# Substitutions in an antibody against a bacterial MmcQ/YjbR protein

The starting design is an antibody Fv set against a bacterial DNA-binding protein of the MmcQ/YjbR family. All structures and binding outcomes here are computed, not measured.

Target: MKKNDLIEYIRTNYGSAPDYPWIKYPDYAVFRHRGNAKWFAIIMSVSADKIGAGDAEKVVDIVNVKAAPEMVGSLRLKDGIYPAYHMNKEHWVTIILDAEFSSEELKSLIDDSYRLTW

Starting design: VH: EVQLVQSGAEVKKPGESLKISCKGSGYTFTAYLIGWVRQMPGKGLEWMGLIDPENSHAEYSPSFQGQVTISADKSITTAYLQWSSLKASDTAMYYCARVENDEFYLLDSWGQGTLVTVSS VL: DIVMTQTPLSSPVTLGQPASISCRSSQSLLSSYGNTSLSWLQQRPGQPPRLLIYEVSKRFSGVPDRFSGSGAGTDFTLKISRVEAEDVGVYYCMQMDFPEATFGGGTKVEIK

Structure prediction before any mutation:
């Protein structure tokens, strides 16, 4: 699933428009619960070496999502899931946004993050 | 108990190098960011930058970009602040702080500080 | 760049009386979701800073309820309902905008 498709999916299915809270990174998008303002997804574009997914020349789109602490370790064993970029690595994972990562699995992980942050 | 224990006070001359340390314990060190804060004598707090110890990626405040090096060694749960050539104006107290980055960004635990004195 | 301005610079207070500290940001800290990343720190004499208040009004763990935070947009206030001797020190407002943080200049609270 591509970055812009995911932004629209989250807006439509969770009623959450992107927030851009970082001046230095104006295209980093944060998605929050309307009631408690907790983050449940952060969409970024980073060089692949910063997450261990390739060379510094390659830029990848990613989403950080919260996961159950007991599942974080097993999730990171999957292709396309990495230790969370800049978020707490005990509670978050990074998922690569490319055509190869299952859209159904991505949506399930976002739904889990939404429920964990309620 | 979360603890950040910093290296001891330093007395240096201008032009000398220095590397001070911040050792984290009581938590998963690589799960959190570590920030550095300067406090010059009689002055307020200044943000210097932070590091992600998992991948050693550092971000610097513009005022400190190129002036210091922030690094970490996750195998010994330690972050570092380093000068290649100290100036008298580097005389200050230096704090490390743990950045909580789960629900909100907080500086939730602080080191005791390292006093650096640079004088002729 | 965001500038954080605190007033007063010094607040001498009679023991048991209230203290009020103001912080003003050069631009709004309000997000599109209505939350605001504004914190207050306390630095007692000879000690490192410690977190008192985050998200404008939320008390950090172990902070007495005589400390309260309020405000919105560009104007924020820390109140101590009844100042105790242990409250002597310098108070800083702080905003966090990853990967940056910006501190106010500090307000010294002292007895009498």
């Amino acid at each position: 699933m591509k970055k812009n498709d995911l932004i629209e999916y989250i807006r439509t299915n969770y009623g959450s428009a992107p927030d851009y809270p970082w001046i230095k990174y104006p295209d980093y998008a944060v998605f929050r619960h309307r009631g408690n303002a907790k983050w449940f997804a952060i969409i970024m574009s980073v060089s692949a070496d910063k997450i261990g997914a390739g060379d510094a020349e390659k830029v990848v789109d990613i989403v950080n999502v919260k996961a159950a602490p007991e599942m974080v370790g097993s999730l990171r064993l999957k292709d396309g899931i990495y230790p969370a970029y800049h978020m707490n690595k005990e509670h978050w994972v990074t998922i690569i946004l490319d055509a190869e990562f299952s859209s159904e699995e991505l949506k399930s992980l976002i739904d889990d993050s939404y429920r964990l942050t309620w | 108990e979360v603890q950040l224990v910093q290296s001891g006070a330093e007395v240096k001359k201008p032009g000398e190098s220095l590397k001070i340390s911040c050792k984290g314990s009581g938590y998963t060190f690589t799960a959190y960011l570590i920030g550095w804060v300067r406090q010059m004598p009689g002055k307020g707090l200044e943000w210097m930058g932070l590091i992600d110890p998992e991948n050693s990626h550092a971000e610097y405040s513009p005022s400190f970009q190129g002036q210091v090096t922030i690094s970490a060694d996750k195998s010994i749960t330690t972050a570092y602040l380093q000068w290649s050539s100290l100036k008298a104006s580097d005389t200050a107290m230096y704090y490390c702080a743990r950045v909580e980055n789960d629900e909100f960004y907080l500086l939730d635990s602080w080191g005791q500080g390292t006093l650096v004195t640079v004088s002729s | 760049d965001i500038v954080m301005t605190q007033t007063p610079l010094s607040s001498p207070v009679t023991l048991g009386q209230p203290a009020s500290i103001s912080c003003r940001s050069s631009q709004s800290l309000l997000s599109s979701y209505g939350n605001t990343s504004l914190s207050w720190l306390q630095q007692r004499p000879g000690q490192p800073p410690r977190l008192l208040i985050y998200e404008v009004s939320k008390r950090f763990s172990g902070v007495p309820d005589r400390f309260s935070g309020s405000g919105a947009g560009t104007d924020f206030t820390l109140k101590i309902s009844r100042v105790e001797a242990e409250d002597v020190g310098v108070y800083y407002c702080m905003q966090m905008d990853f990967p940056e943080a910006t501190f106010g200049g500090g307000t010294k609270v002292e007895i009498k």

Numbering is sequential along each chain. Antibody residues are labelled heavy or light; all others belong to the target.

The heavy chain's third loop lies along target residues His86 to Trp92 and reaches Trp22 and Trp39, while its first two loops meet Lys89 and Glu90. The light chain covers the region from Asp19 to Tyr25, along with Arg32. Each variant is compared with the parent sequence, the best design so far.

## Heavy Asn101Arg

Q: Heavy Asn101 hydrogen-bonds to the backbone of His86 and Asn88 and rests against Met87. How does arginine compare?

A: It scores below the parent sequence and is dropped. Arginine still bonds to both residues, but heavy Glu59 loses Lys24 and Tyr25. Accommodating the longer side chain may disturb the wider interface.

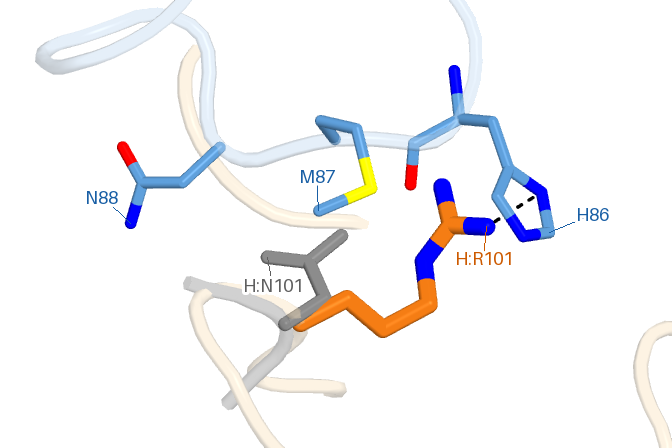
Heavy Asn101Arg beside His86, Met87 and Asn88, with the old side chain gray, the new one orange and target residues blue. Each close-up shows one of several predicted models, with close polar atoms joined by dashes; a bond that most other predictions lack is treated as absent in the text.

## Light Asp97Ile

Q: Light Asp97, in the third loop, touches Trp22 and hydrogen-bonds to the Ile23 backbone. What does isoleucine do?

A: It is expected to help and is carried forward. The Ile23 bond goes, the Trp22 contact stays, and heavy Asn101 gains a backbone-to-backbone bond with Asn88. A nonpolar side chain probably suits the neighboring tryptophan better than a charge does.

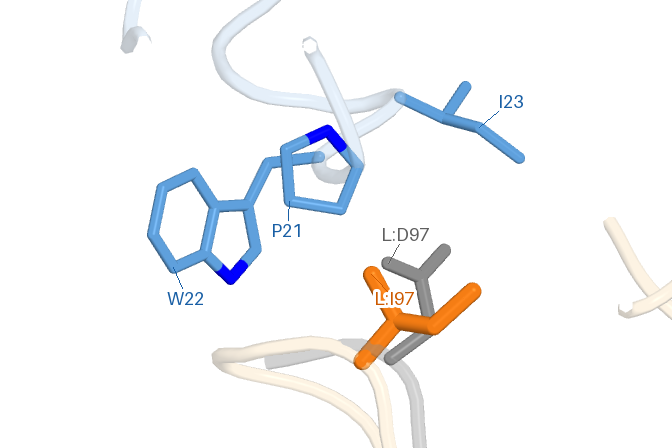
Light Asp97Ile beside Pro21, Trp22 and Ile23.

## Heavy Thr28Arg

Q: Heavy Thr28, in the first loop, touches and hydrogen-bonds to Glu90. What happens with arginine?

A: The variant scores about level and is not kept. Arginine touches Glu90 without the hydrogen bond and approaches Arg76, whose like charge may offset any attraction to the glutamate.

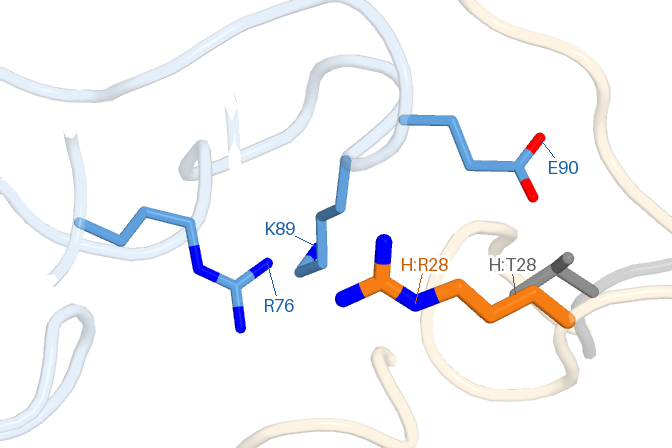
Heavy Thr28Arg near Arg76, Lys89 and Glu90.

## Light Asn35His

Q: Light Asn35, in the first loop, hydrogen-bonds to Arg32. How does histidine fare?

A: It is computed to be roughly neutral, so asparagine stays. The ring lies against Arg32, apparently compensating for the lost hydrogen bond.

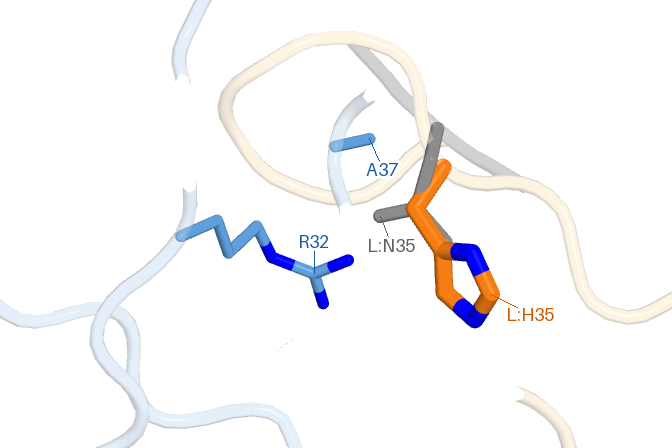
Light Asn35His beside Arg32 and Ala37.

## Light Ser31Thr

Q: Nearby, light Ser31 only grazes Asp19 and Arg32. What does threonine change?

A: The prediction hardly moves, and serine is retained. Threonine is just as peripheral, so its extra methyl group probably finds little to touch.

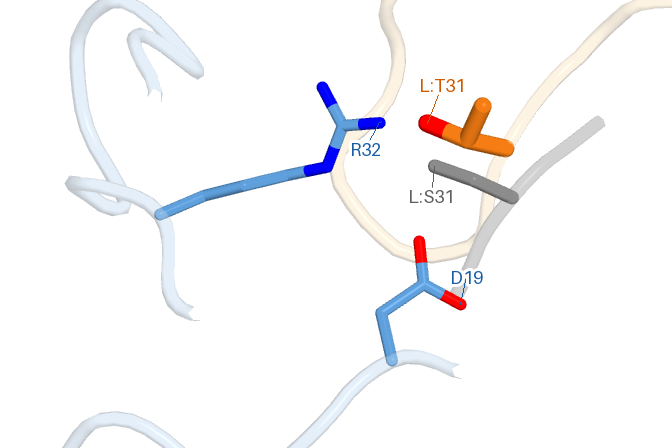
Light Ser31Thr near Asp19 and Arg32.

## Light Phe98Arg

Q: Light Phe98 sits among the rings of Trp22, Tyr25 and His86. What if it becomes arginine?

A: The variant scores about the same and is set aside. Arginine keeps Trp22 and Tyr25 but leaves His86, while heavy Glu59 trades Lys24 and Tyr25 for Tyr85 and His86. These gains and losses may cancel.

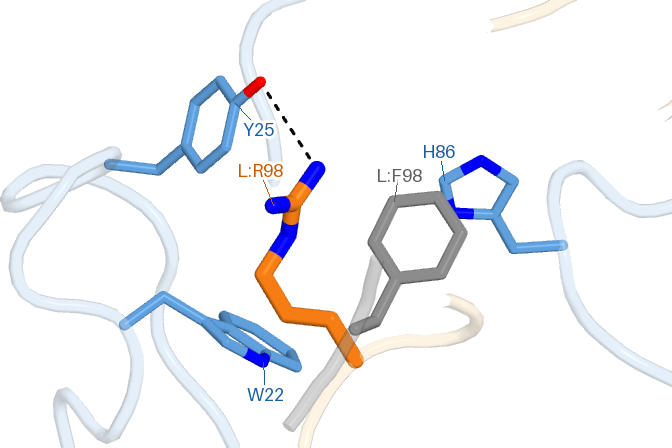
Light Phe98Arg among Trp22, Tyr25 and His86.

## Heavy Tyr105Arg

Q: Heavy Tyr105, in the third loop, leans on Trp22 and Trp39. How does arginine do there?

A: It is computed to be unfavorable, and tyrosine stays. Arginine retains only Trp39, and light Ser32 and light Tyr33 lose contacts with Asp19. Although new contacts form elsewhere, an aromatic ring seems to fit this surface better.

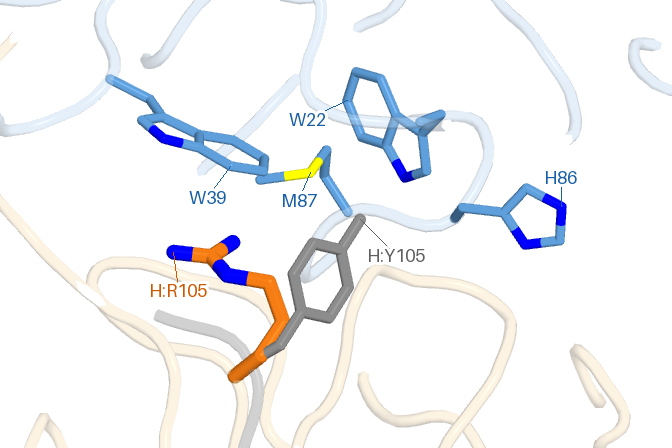
Heavy Tyr105Arg with Trp22, Trp39, His86 and Met87.

## Light Ser32Asp

Q: Light Ser32 hydrogen-bonds to Asp19 from the first loop. What follows from placing aspartate there?

A: The substitution is expected to hurt and is discarded. Two neighboring negative charges replace the hydrogen bond, making repulsion the likely cause. Heavy Asn101 also loses its backbone-to-backbone bond with Asn88.

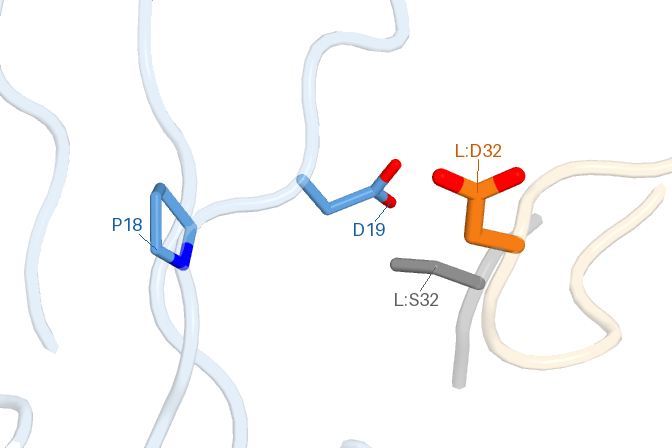
Light Ser32Asp beside Pro18 and Asp19.

## Heavy Asp102Met

Q: Heavy Asp102, in the third loop, forms a salt bridge with Lys66, touches His91 and hydrogen-bonds to Trp92. What does methionine do?

A: This variant scores above the parent sequence and replaces it. The antibody shifts, and methionine settles among Trp22, Met44, His86 and Met87, its backbone bonding to that of His86. Heavy Leu33 gains contact with His86 and heavy Glu103 with Trp39, while heavy Glu59 releases Lys24 and Tyr25. Burying a flexible, nonpolar side chain in this largely hydrophobic patch probably outweighs the polar contacts lost.

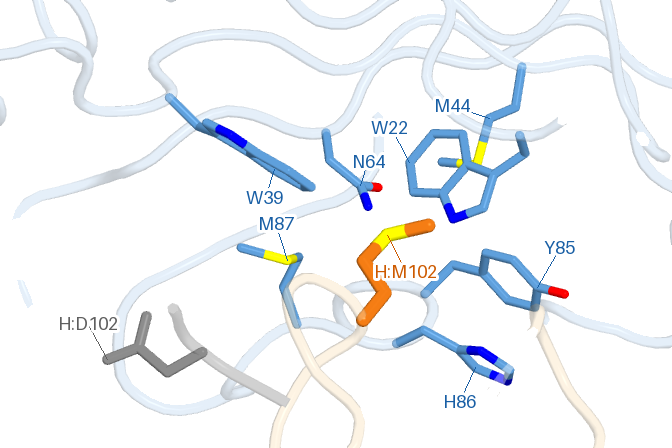
Heavy Asp102Met among Trp22, Met44, His86 and Met87, with the old binder laid onto the new pose.

## Light Ile97Asp

Q: Light Ile97 now rests against Lys24. What happens if it returns to aspartate?

A: The reversal is computed to be favorable and is kept. Aspartate forms a salt bridge with Lys24. The preference here seems to follow the neighbor: isoleucine suited Trp22 in the earlier pose, whereas an acid suits the lysine it now faces.

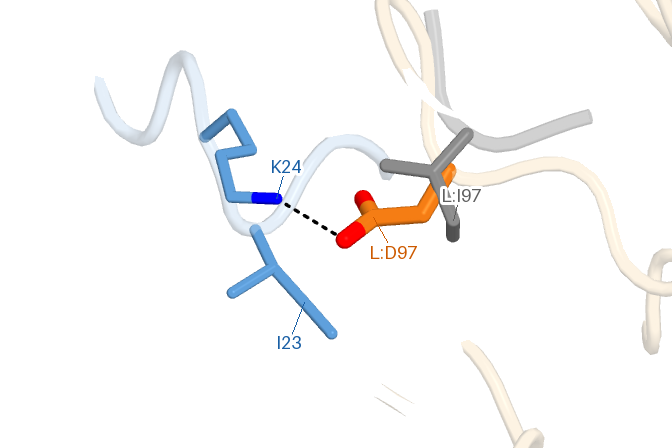
Light Ile97Asp beside Ile23 and Lys24.

## Heavy Tyr32Asn

Q: Heavy Tyr32, in the first loop, just brushes Asn88. How does asparagine compare?

A: It scores level with the parent sequence and is not adopted. Its contact with Asn88 is equally faint, suggesting that the ring contributes little at the interface.

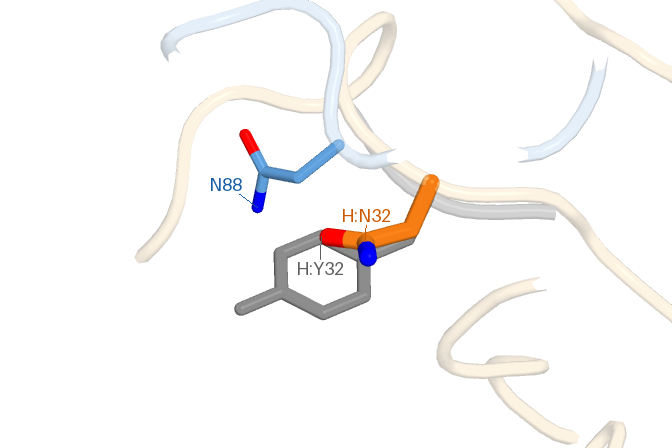
Heavy Tyr32Asn near Asn88.

## Light Ser32Glu

Q: Light Ser32 now only skims Asp19 and Tyr20. What does glutamate do?

A: Little effect is expected, and serine stays. Glutamate scarcely reaches Tyr20, while light Asp1 gains a salt bridge with Lys24. Unlike the earlier aspartate, this acid makes no close approach to Asp19, which may spare it the penalty.

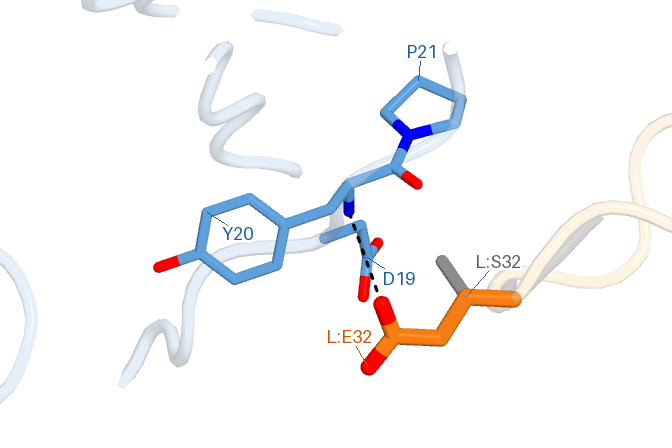
Light Ser32Glu near Asp19, Tyr20 and Pro21.

## Heavy Asn101Thr

Q: In the current pose, heavy Asn101 lies against Met87. How does threonine fare?

A: It scores far below the parent sequence and is rejected. Threonine touches both Met87 and Asn88, so local contacts do not explain the drop. Light Asp97 loses its salt bridge and heavy Glu59 its bond to Tyr85, perhaps because the branched side chain alters how the loop seats the antibody.

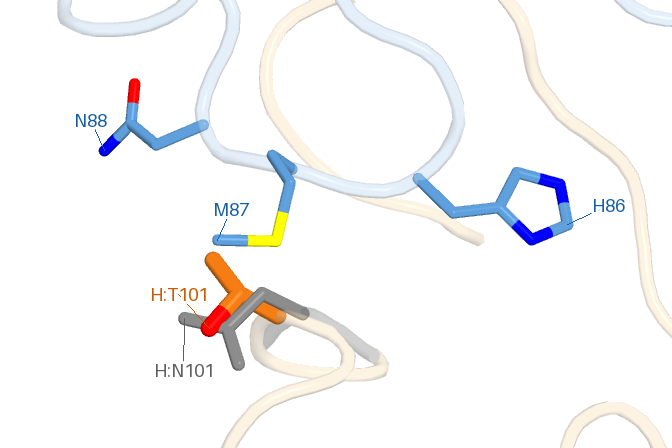
Heavy Asn101Thr beside His86, Met87 and Asn88.

## Heavy His57Ile

Q: Heavy His57, in the second loop, meets Asp49 and Lys50 on a target helix. What about isoleucine?

A: It is expected to hurt, so histidine remains. Isoleucine touches only Lys50, and the salt bridge from light Asp97 to Lys24 disappears. A polar ring probably suits this charged surface better than a hydrocarbon.

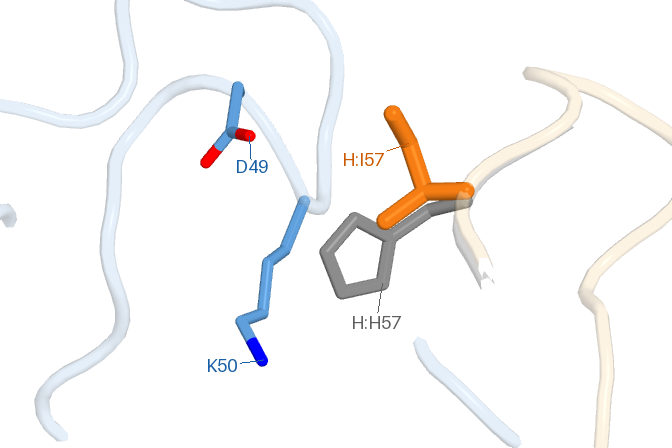
Heavy His57Ile beside Asp49 and Lys50.

## Heavy Asp52Arg

Q: In the same loop, heavy Asp52 forms a salt bridge with Lys89. What happens with arginine?

A: The substitution is computed to be strongly unfavorable and is dropped. The variant cannot be placed reliably on the target, so its contacts are unknown. A bulky positive side chain would plausibly break the salt bridge and repel Lys89.

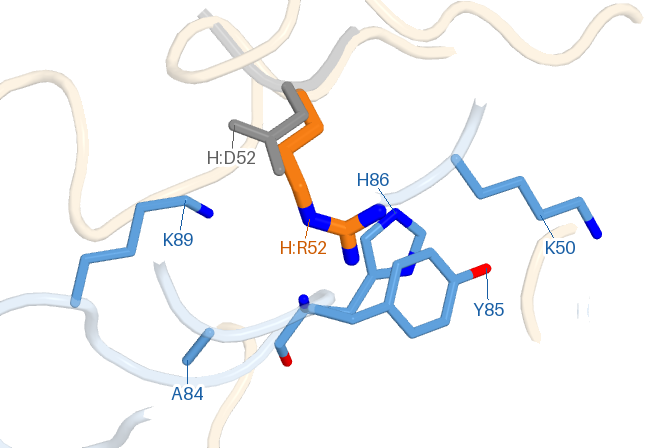
Heavy Asp52Arg near Lys50, Tyr85, His86 and Lys89, with the variant laid onto the earlier design's pose.

## The final design

Best sequence overall: VH: EVQLVQSGAEVKKPGESLKISCKGSGYTFTAYLIGWVRQMPGKGLEWMGLIDPENSHAEYSPSFQGQVTISADKSITTAYLQWSSLKASDTAMYYCARVENMEFYLLDSWGQGTLVTVSS VL: DIVMTQTPLSSPVTLGQPASISCRSSQSLLSSYGNTSLSWLQQRPGQPPRLLIYEVSKRFSGVPDRFSGSGAGTDFTLKISRVEAEDVGVYYCMQMDFPEATFGGGTKVEIK

This design scores far above the start, and its interface is predicted with confidence. Because light position 97 returns to aspartate, heavy Asp102Met is the only net substitution.

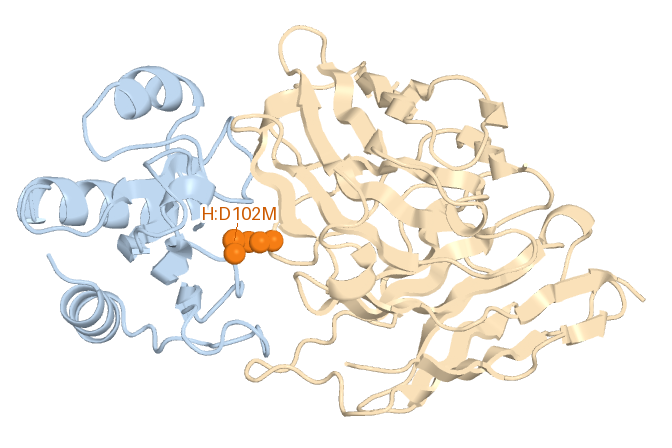
The final complex, with the target pale blue, the binder pale orange and the side chain introduced by heavy Asp102Met as orange spheres.

## What this target wants

The predictions favor a nonpolar anchor surrounded by matched charges. The anchor is methionine at heavy 102, lodged among Trp22, Met44, His86 and Met87. In that pose, they favor aspartate at heavy 52 for Lys89 and at light 97 for Lys24. They also prefer asparagine at heavy 101, histidine at heavy 57 and, as tested in the earlier pose, tyrosine at heavy 105.

They disfavor charge reversal at heavy 52 and threonine at heavy 101 most strongly. Arginine at heavy 101 or 105, isoleucine at heavy 57 and an acid close to Asp19 are also expected to hurt, while the substitutions at positions that hardly reach the target make little predicted difference.